The target was a Fur family transcriptional regulator, the peroxide stress response regulator from Bacillaceae.

Its sequence: MANHHRLQKGFEVLKKSGIRITPQRLAILEYMATAESHPTVGEIYKDLQGVLPSLTTATIYSNLKCFKKYNLINELSFGEVCSRFEWTTSFHYHIRCEFCGKIVDFYYPKLMEVEEFANIRTGFNVSHHFFEVKGICPKCQ

The starting minibinder: NEPLTPAERRRIAIEVAYVKSFFLDLYDVSELEALVTYSKRDGVLNVMLYIRLPSGEVFEFDFSPQ

Predicted structure:
């Protein structure tokens, strides 16, 4: 079933927000709360296709944007056409395998000195940073 | 009140079953009460599901097609 702790917190957030709760929203919430990967909308659709008869990619995307608004999930843009999504956890970075495309989380202290340096060198008031590390996963070595 | 088509009946049954399972698991209970109500007029279908937990807490869901 689902990760109870994540799912319980997610449901509480939605309930307190007063937004309408539908079967589709619950199914997508449960999917994201239990996912150990970084799915695209298309992957979510494929995995949920047999669970609810009227679920569409448009409905999935709309619900993911809602969950993002309430800080339940993060949208990951790696410069590609399709975004990926993950459940919100403590700050972390990502590494991508150059051969198979696998994306793995790694936890490392936020590199605030990069933002400070960018401010000093450019004069920008810096809001955030992100990056993707690339390499070759153990299976592809 | 117009009768449900077989497709509408299947959709509602699937969605009700999913939501019931969701709440049984979420609240770690062995039973709950569920009531489905609908109205269908001029081909427009409105469906509501009400869930009551053993604690007495009630949830309301709009199952109407979009």
């Amino acid at each position: 079933m689902a990760n109870h702790h994540r799912l319980q917190k997610g449901f509480e957030v939605l309930k307190k927000s007063g937004i309408r709760i539908t079967p589709q929203r619950l199914a997508i919430l449960e999917y994201m709360a239990t996912a150990e990967s970084h799915p695209t909308v298309g992957e979510i659709y494929k995995d949920l296709q047999g669970v609810l008869p009227s679920l569409t990619t448009a409905t999935i995307y709309s619900n993911l944007k809602c969950f993002k608004k309430y800080n339940l999930i993060n949208e990951l843009s790696f410069g590609e056409v399709c975004s990926r999504f993950e459940w919100t956890t403590s700050f972390h970075y990502h590494i991508r395998c150059e051969f198979c495309g696998k994306i793995v989380d790694f936890y490392y202290p936020k590199l605030m000195e990069v933002e400070e340096f960018a401010n000093i060198r450019t004069g920008f008031n810096v809001s955030h940073h992100f990056f993707e590390v690339k390499g070759i996963c153990p299976k592809c070595q | 009140n117009e009768p449900l088509t077989p497709a509408e009946r299947r959709r509602i049954a699937i969605e009700v079953a999913y939501v019931k399972s969701f709440f049984l698991d979420l609240y770690d209970v062995s039973e709950l009460e569920a009531l489905v109500t609908y109205s269908k007029r001029d081909g427009v279908l409105n469906v509501m599901l009400y869930i009551r937990l053993p604690s007495g807490e009630v949830f309301e869901f709009d199952f109407s097609p979009q």

Every structure here was computed, and every binding outcome is a prediction drawn from a modeled interface, not a measurement.

The first mutant combined E to Q at position 15 with F to M at position 22, and predicted affinity decreased sharply. Both positions lay in the binder's first helix, where E15 had rested against target P23 and hydrogen-bonded to Q24, while F22 had covered target L7, L26 and E30. The mutant could not be placed reliably on the target, and the loss could not be assigned to either replacement.

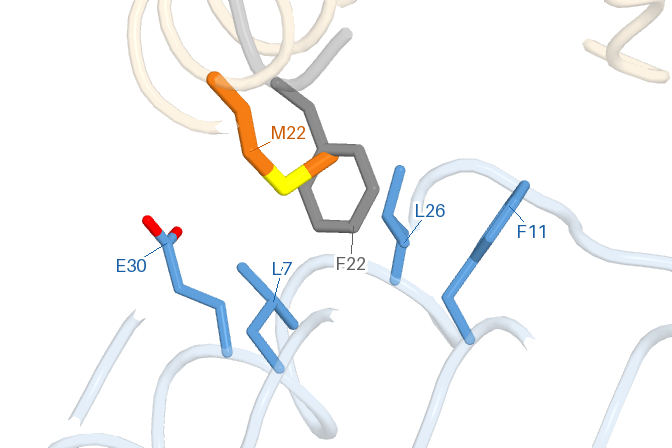
F to M at position 22, with the old side chain in gray, the new one in orange and target L7, F11, L26 and E30 in blue. Only one of the repeated predictions is pictured each time, with dashes for its possible hydrogen bonds; the text follows the consensus of the predictions, so the two can differ.

Returning to the starting design, Y to F at position 18 left predicted affinity about the same. This helix tyrosine had hydrogen-bonded to target E30 and the backbone of target L26. Phenylalanine, lacking the hydroxyl, gave up those bonds but still lay against target L26, A27, V51 and L52. The ring's fit on that nonpolar patch therefore seemed to matter more than the hydrogen bonds. The replacement was not kept.

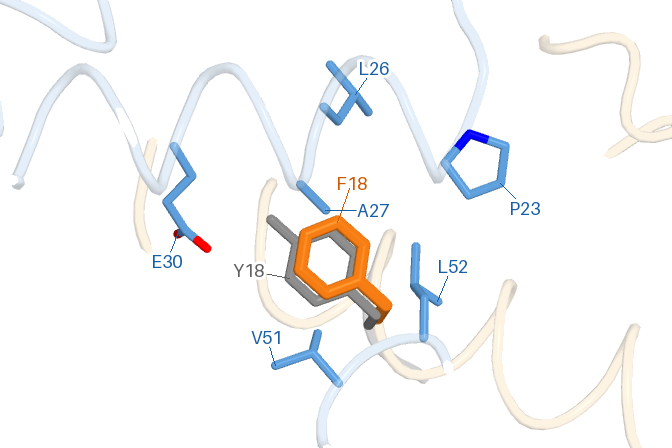
Y to F at position 18, among target P23, L26, A27, E30, V51 and L52.

Next, Y to M at position 27 together with D to W at position 62 was predicted to diminish binding greatly. The binder's Y27, in the first helix, had only grazed target F11 and K15, whereas D62, on the third strand, had formed a salt bridge with target R20. Tryptophan could not supply that negative charge, a plausible cost, but with paired replacements and no dependable model of the complex, the cause stayed open.

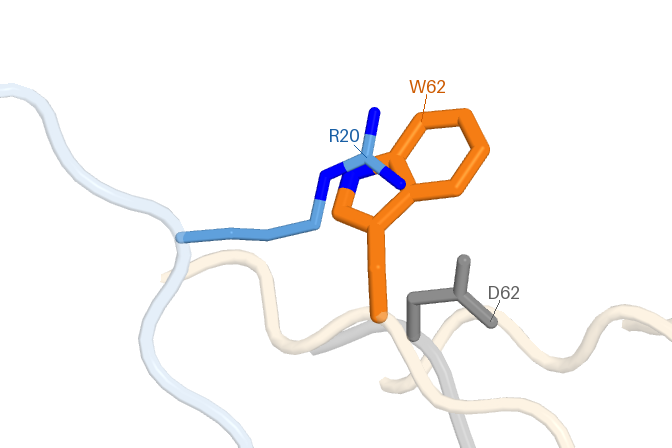
D to W at position 62, beside target R20.

With F to L at position 22, predicted affinity decreased. Leucine still reached target L26 and E30 from the helix, but no longer target L7. Nearby, the binder's L26 lost touch with target F11, and new contacts along the third strand did not make up the difference. A smaller hydrophobic side chain apparently could not span this surface as the ring had.

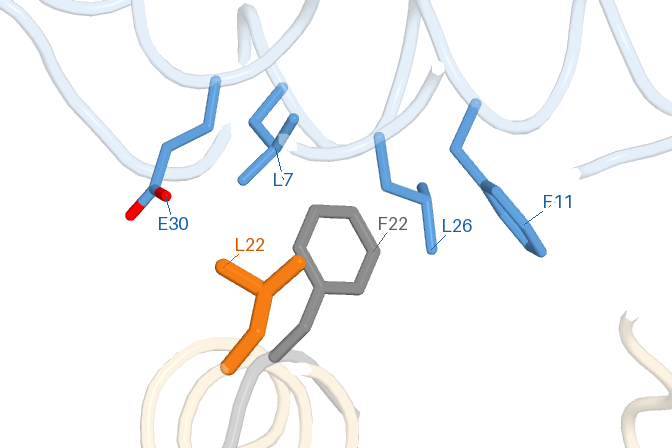
F to L at position 22, with target L7, F11, L26 and E30.

A mutant carrying E to F at position 15 and L to N at position 26 showed a large decrease in predicted affinity. The binder's L26 had nestled against target L7, Q8 and F11, a largely nonpolar site that probably suited asparagine poorly. Phenylalanine at position 15, meanwhile, could not hydrogen-bond to target Q24. No trustworthy bound arrangement emerged, so both explanations rested on the old contacts alone.

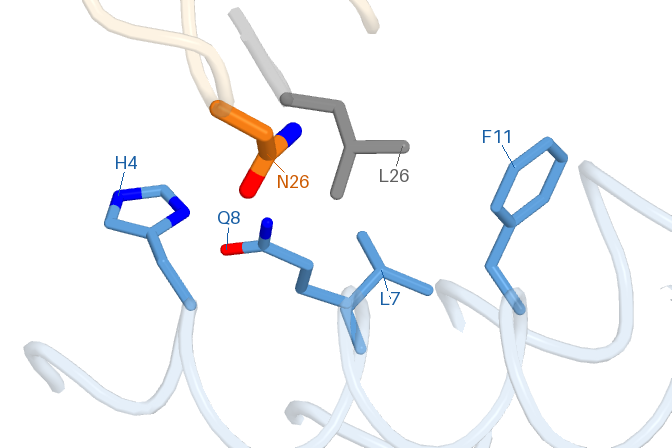
L to N at position 26, with target H4, L7, Q8 and F11.

Pairing L to E at position 26 with D to S at position 62 was also predicted to diminish binding severely. One replacement put a charge where leucine had met target L7, Q8 and F11, and the other removed the charge that had paired with target R20. Either could have been costly, and the mutant had no well-defined position on the target from which to judge.

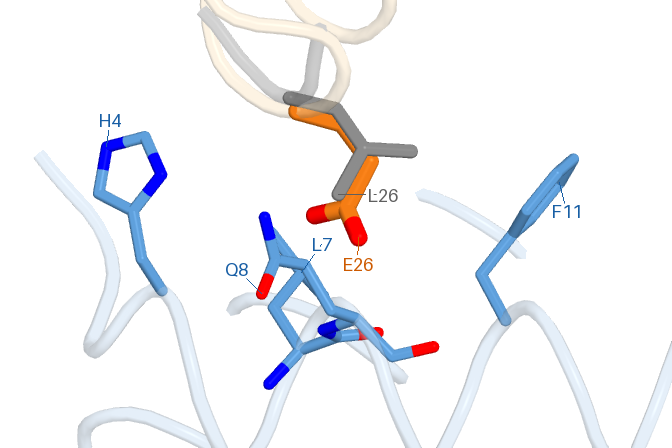
L to E at position 26, laid onto the earlier design's pose, near target H4, L7, Q8 and F11.

R to M at position 11, made alongside E to S at position 15, decreased predicted affinity. In the binder's first helix, R11 had made no lasting contact with the target, and methionine only brushed target S54. Serine stayed against target P23 but lost the hydrogen bond to Q24. That bond was the most visible loss, although this pair could not show that it was responsible.

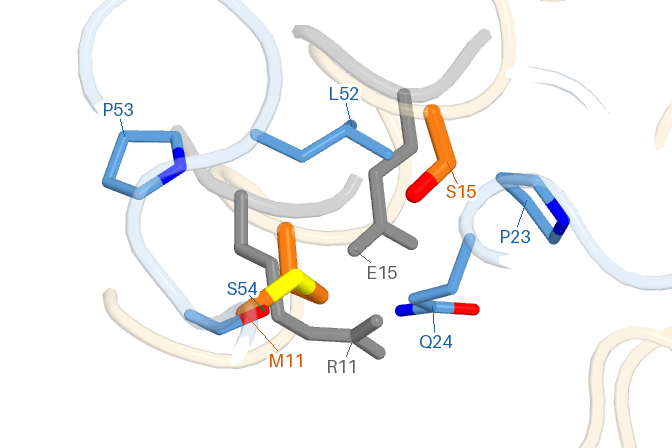
E to S at position 15 and R to M at position 11, with target P23, Q24, L52, P53 and S54.

On its own, R to G at position 11 was predicted to diminish binding. The contacts did not explain this, since neither residue held steadily to the target and the only change elsewhere was an added contact between binder F59 and target K15. Glycine tends to destabilize helices, so it may have loosened the one that presented much of the binding surface.

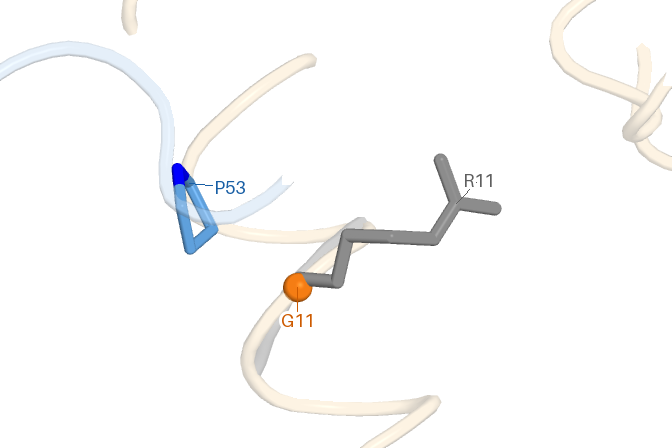
R to G at position 11, near target P53.

After E to F at position 57, predicted affinity decreased steeply. This glutamate, on the binder's third strand, had formed a salt bridge with target K15, and the mutant yielded no reliable complex. Because the replacement stood alone, the loss belonged to this position. The likely reason was the missing charge pair, though a bulky ring might also have fitted badly.

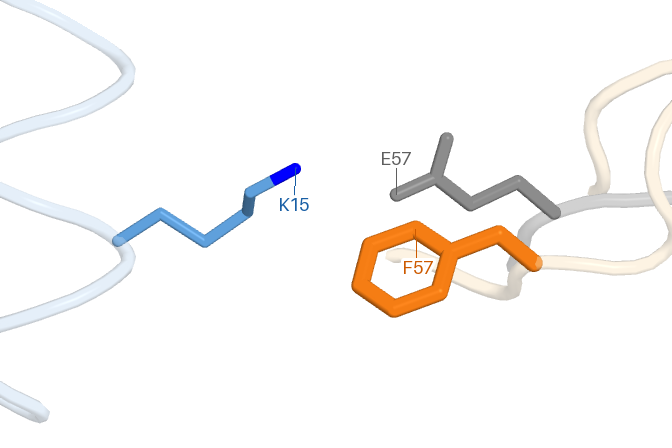
E to F at position 57, laid onto the earlier design's pose, beside target K15.

F to E at position 63 made little difference to predicted binding. From the loop after the third strand, glutamate leaned on target P23 as phenylalanine had, while target L26 gained a contact with binder F61 and lost one with binder V19. Tolerance of such different chemistry suggested that this position did not need a ring. The starting design remained the best design so far.

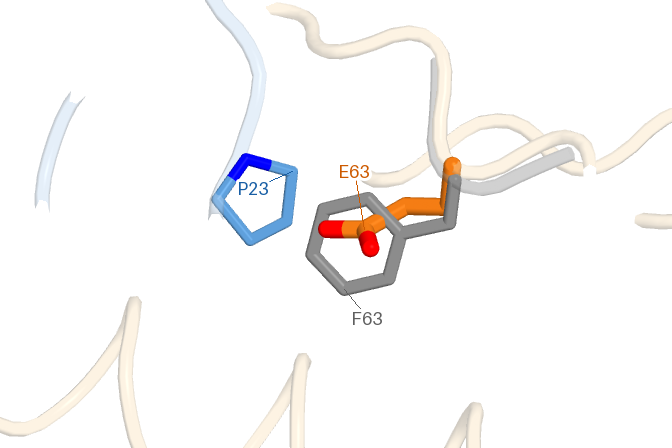
F to E at position 63, beside target P23.

The combination of L to H at position 26 and F to Y at position 61 was predicted to diminish binding by a wide margin. Each brought a polar group to a hydrophobic contact, the first at target L7, Q8 and F11, and the second on the strand facing target I21. The modeling did not settle on a convincing complex. Every mutant that replaced binder L26 had fared very poorly, but always with a second replacement present.

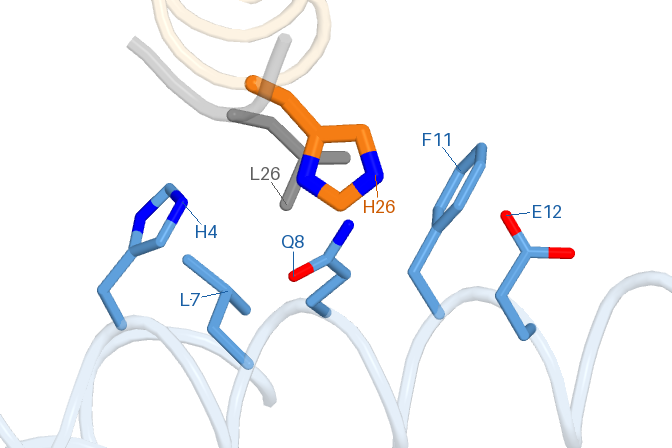
L to H at position 26, with target H4, L7, Q8, F11 and E12.

D to E at position 28, paired with F to M at position 63, was predicted to boost binding. Both sat in binder loops. D28 had had no stable partner on the target, but glutamate, longer by one carbon, reached target H4. Methionine kept the contact with target P23, and binder F61 now also touched target L26. The added reach at position 28 was a plausible contributor, though neither replacement was isolated. Both were carried forward in the new best design so far.

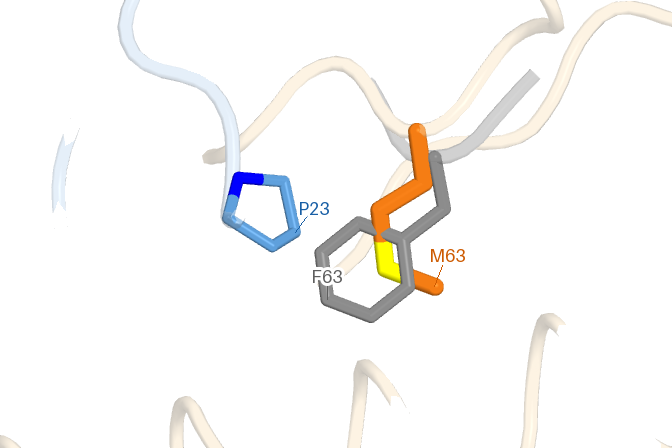
F to M at position 63, beside target P23.

On that background, F to I at position 61 increased predicted affinity. Phenylalanine had extended from the third strand to target I21 and L26. Isoleucine gave up target L26 and instead lay along target I21, T22 and P23. Its compact, branched shape may have fitted this stretch more closely, and beta-branched residues also tend to suit strands. This mutant became the best design so far.

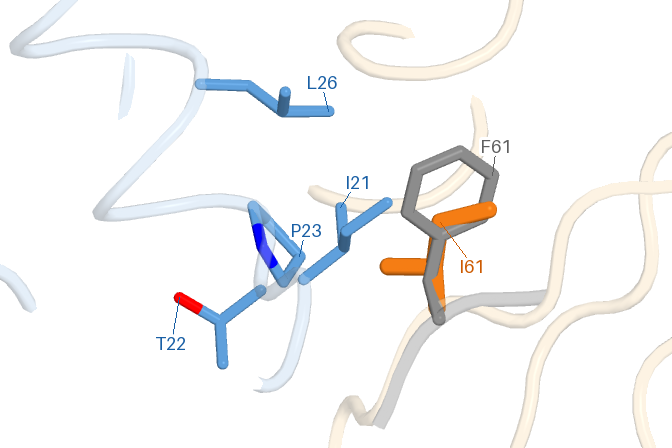
F to I at position 61, with target I21, T22, P23 and L26.

F to M at position 22, now made alone, decreased predicted affinity relative to that design. The helix phenylalanine had spanned target L7, F11, L26 and E30, of which methionine retained only L7 and L26. Binder Y18 also lost its hydrogen bond to the backbone of target L26, and binder L26 slipped off target F11. As with leucine, hydrophobicity alone seemed a poor substitute for a broad, rigid ring, and phenylalanine stayed.

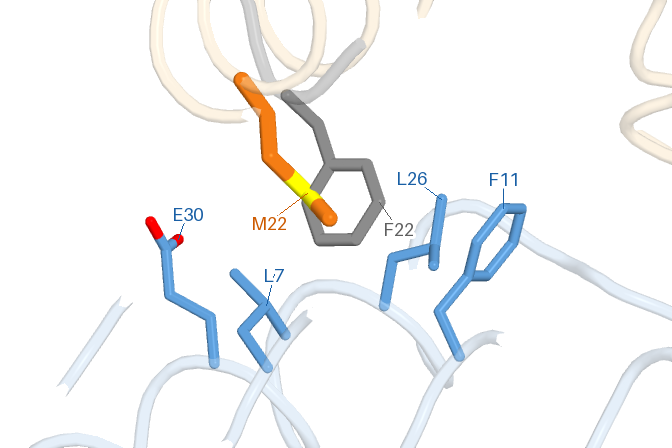
F to M at position 22, with target L7, F11, L26 and E30.

With E to Y at position 15, predicted affinity was essentially unchanged. Tyrosine preserved the contact with target P23 and the hydrogen bond to Q24. It also reached target L52 and P53 and hydrogen-bonded to the backbone of that proline. The richer set of contacts brought no clear advantage, for reasons the structure did not reveal, and the replacement was not carried forward.

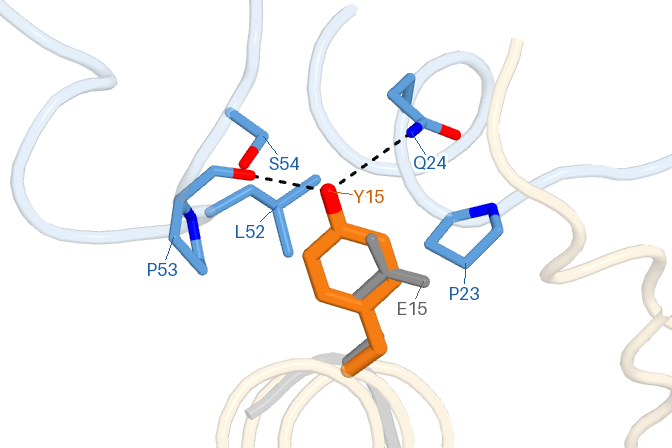
E to Y at position 15, with target P23, Q24, L52, P53 and S54.

E to N at position 15 plus M to L at position 63 likewise left predicted binding about level. Asparagine in the helix and leucine in the loop both stayed against target P23, but the hydrogen bond from position 15 to target Q24 disappeared. Unless leucine compensated, that bond contributed little, which cast doubt on blaming it for the earlier serine mutant's decline. The best design so far stood.

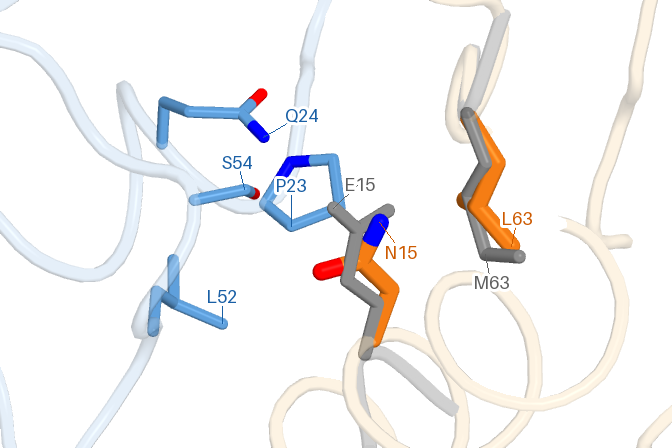
E to N at position 15 and M to L at position 63, with target P23, Q24, L52 and S54.

M to T at position 63 was predicted neither to boost nor to diminish binding appreciably. The smaller, more polar threonine still touched target P23, and binder E15 picked up a hydrogen bond to target S54. Methionine was retained, but it seemed to offer nothing special in this loop. That pointed, indirectly, to position 28 as the source of the earlier paired gain.

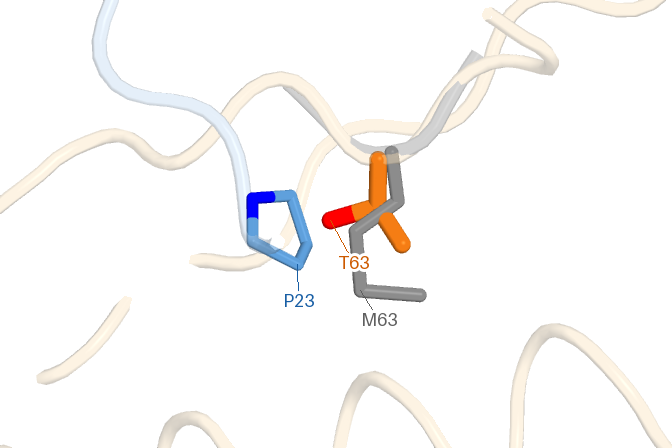
M to T at position 63, beside target P23.

When D to N at position 25 was joined by E to R at position 60, predicted affinity held about steady. In the helix, asparagine kept the backbone hydrogen bond to target H4 and removed a negative charge that had sat close to target E30. On the third strand, arginine only skimmed target I21, as glutamate had. Relieving the apparent repulsion brought no evident benefit in this pairing, and neither replacement was kept.

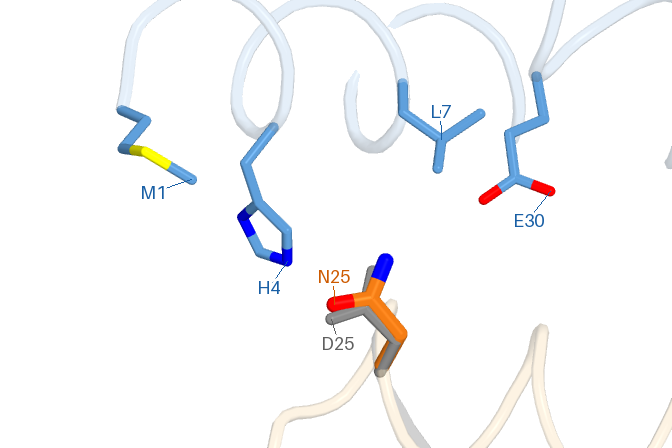
D to N at position 25, with target M1, H4, L7 and E30.

The best design overall thus carried D to E at position 28, F to I at position 61 and F to M at position 63. Its predicted affinity was far higher than that of the start, and its interface was modeled with confidence.

Its sequence: NEPLTPAERRRIAIEVAYVKSFFLDLYEVSELEALVTYSKRDGVLNVMLYIRLPSGEVFEIDMSPQ

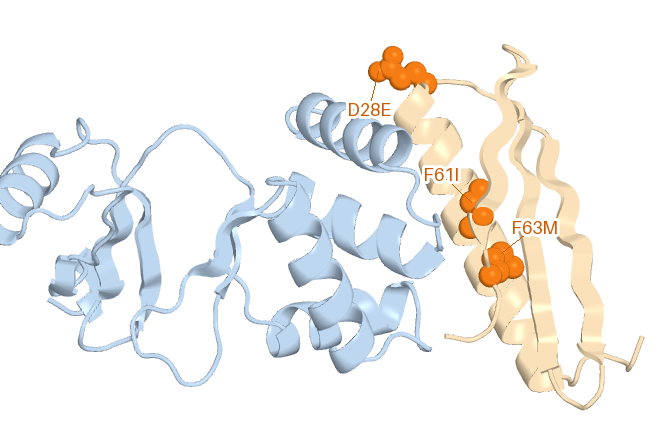
The whole final complex, with the target in pale blue, the binder in pale orange and the side chains that differ from the start as orange spheres.

Taken together, the predictions favored a hydrophobic helix face, flanked by a strand carrying acidic residues. On the binder's helix, they favored an aromatic ring at position 18, with or without a hydroxyl, against target L26, A27, V51 and L52, and phenylalanine at position 22 across target L7, F11, L26 and E30. Leucine at position 26 also appeared important, although that evidence came only from paired replacements.

On the strand, they favored isoleucine over phenylalanine at position 61, along target I21 to P23, and glutamate at position 57, opposite target K15. With less certainty, they supported aspartate at position 62 for target R20 and, in the loop after the helix, glutamate at position 28 for target H4. Binder positions 15 and 63 accepted varied side chains that kept contact with target P23.

The changes to avoid, by these predictions, were leucine or methionine in place of the ring at position 22, glycine in the helix at position 11, and a bulky nonpolar residue at position 57. Polar residues at position 26 and loss of the acid at position 62 probably belonged with them.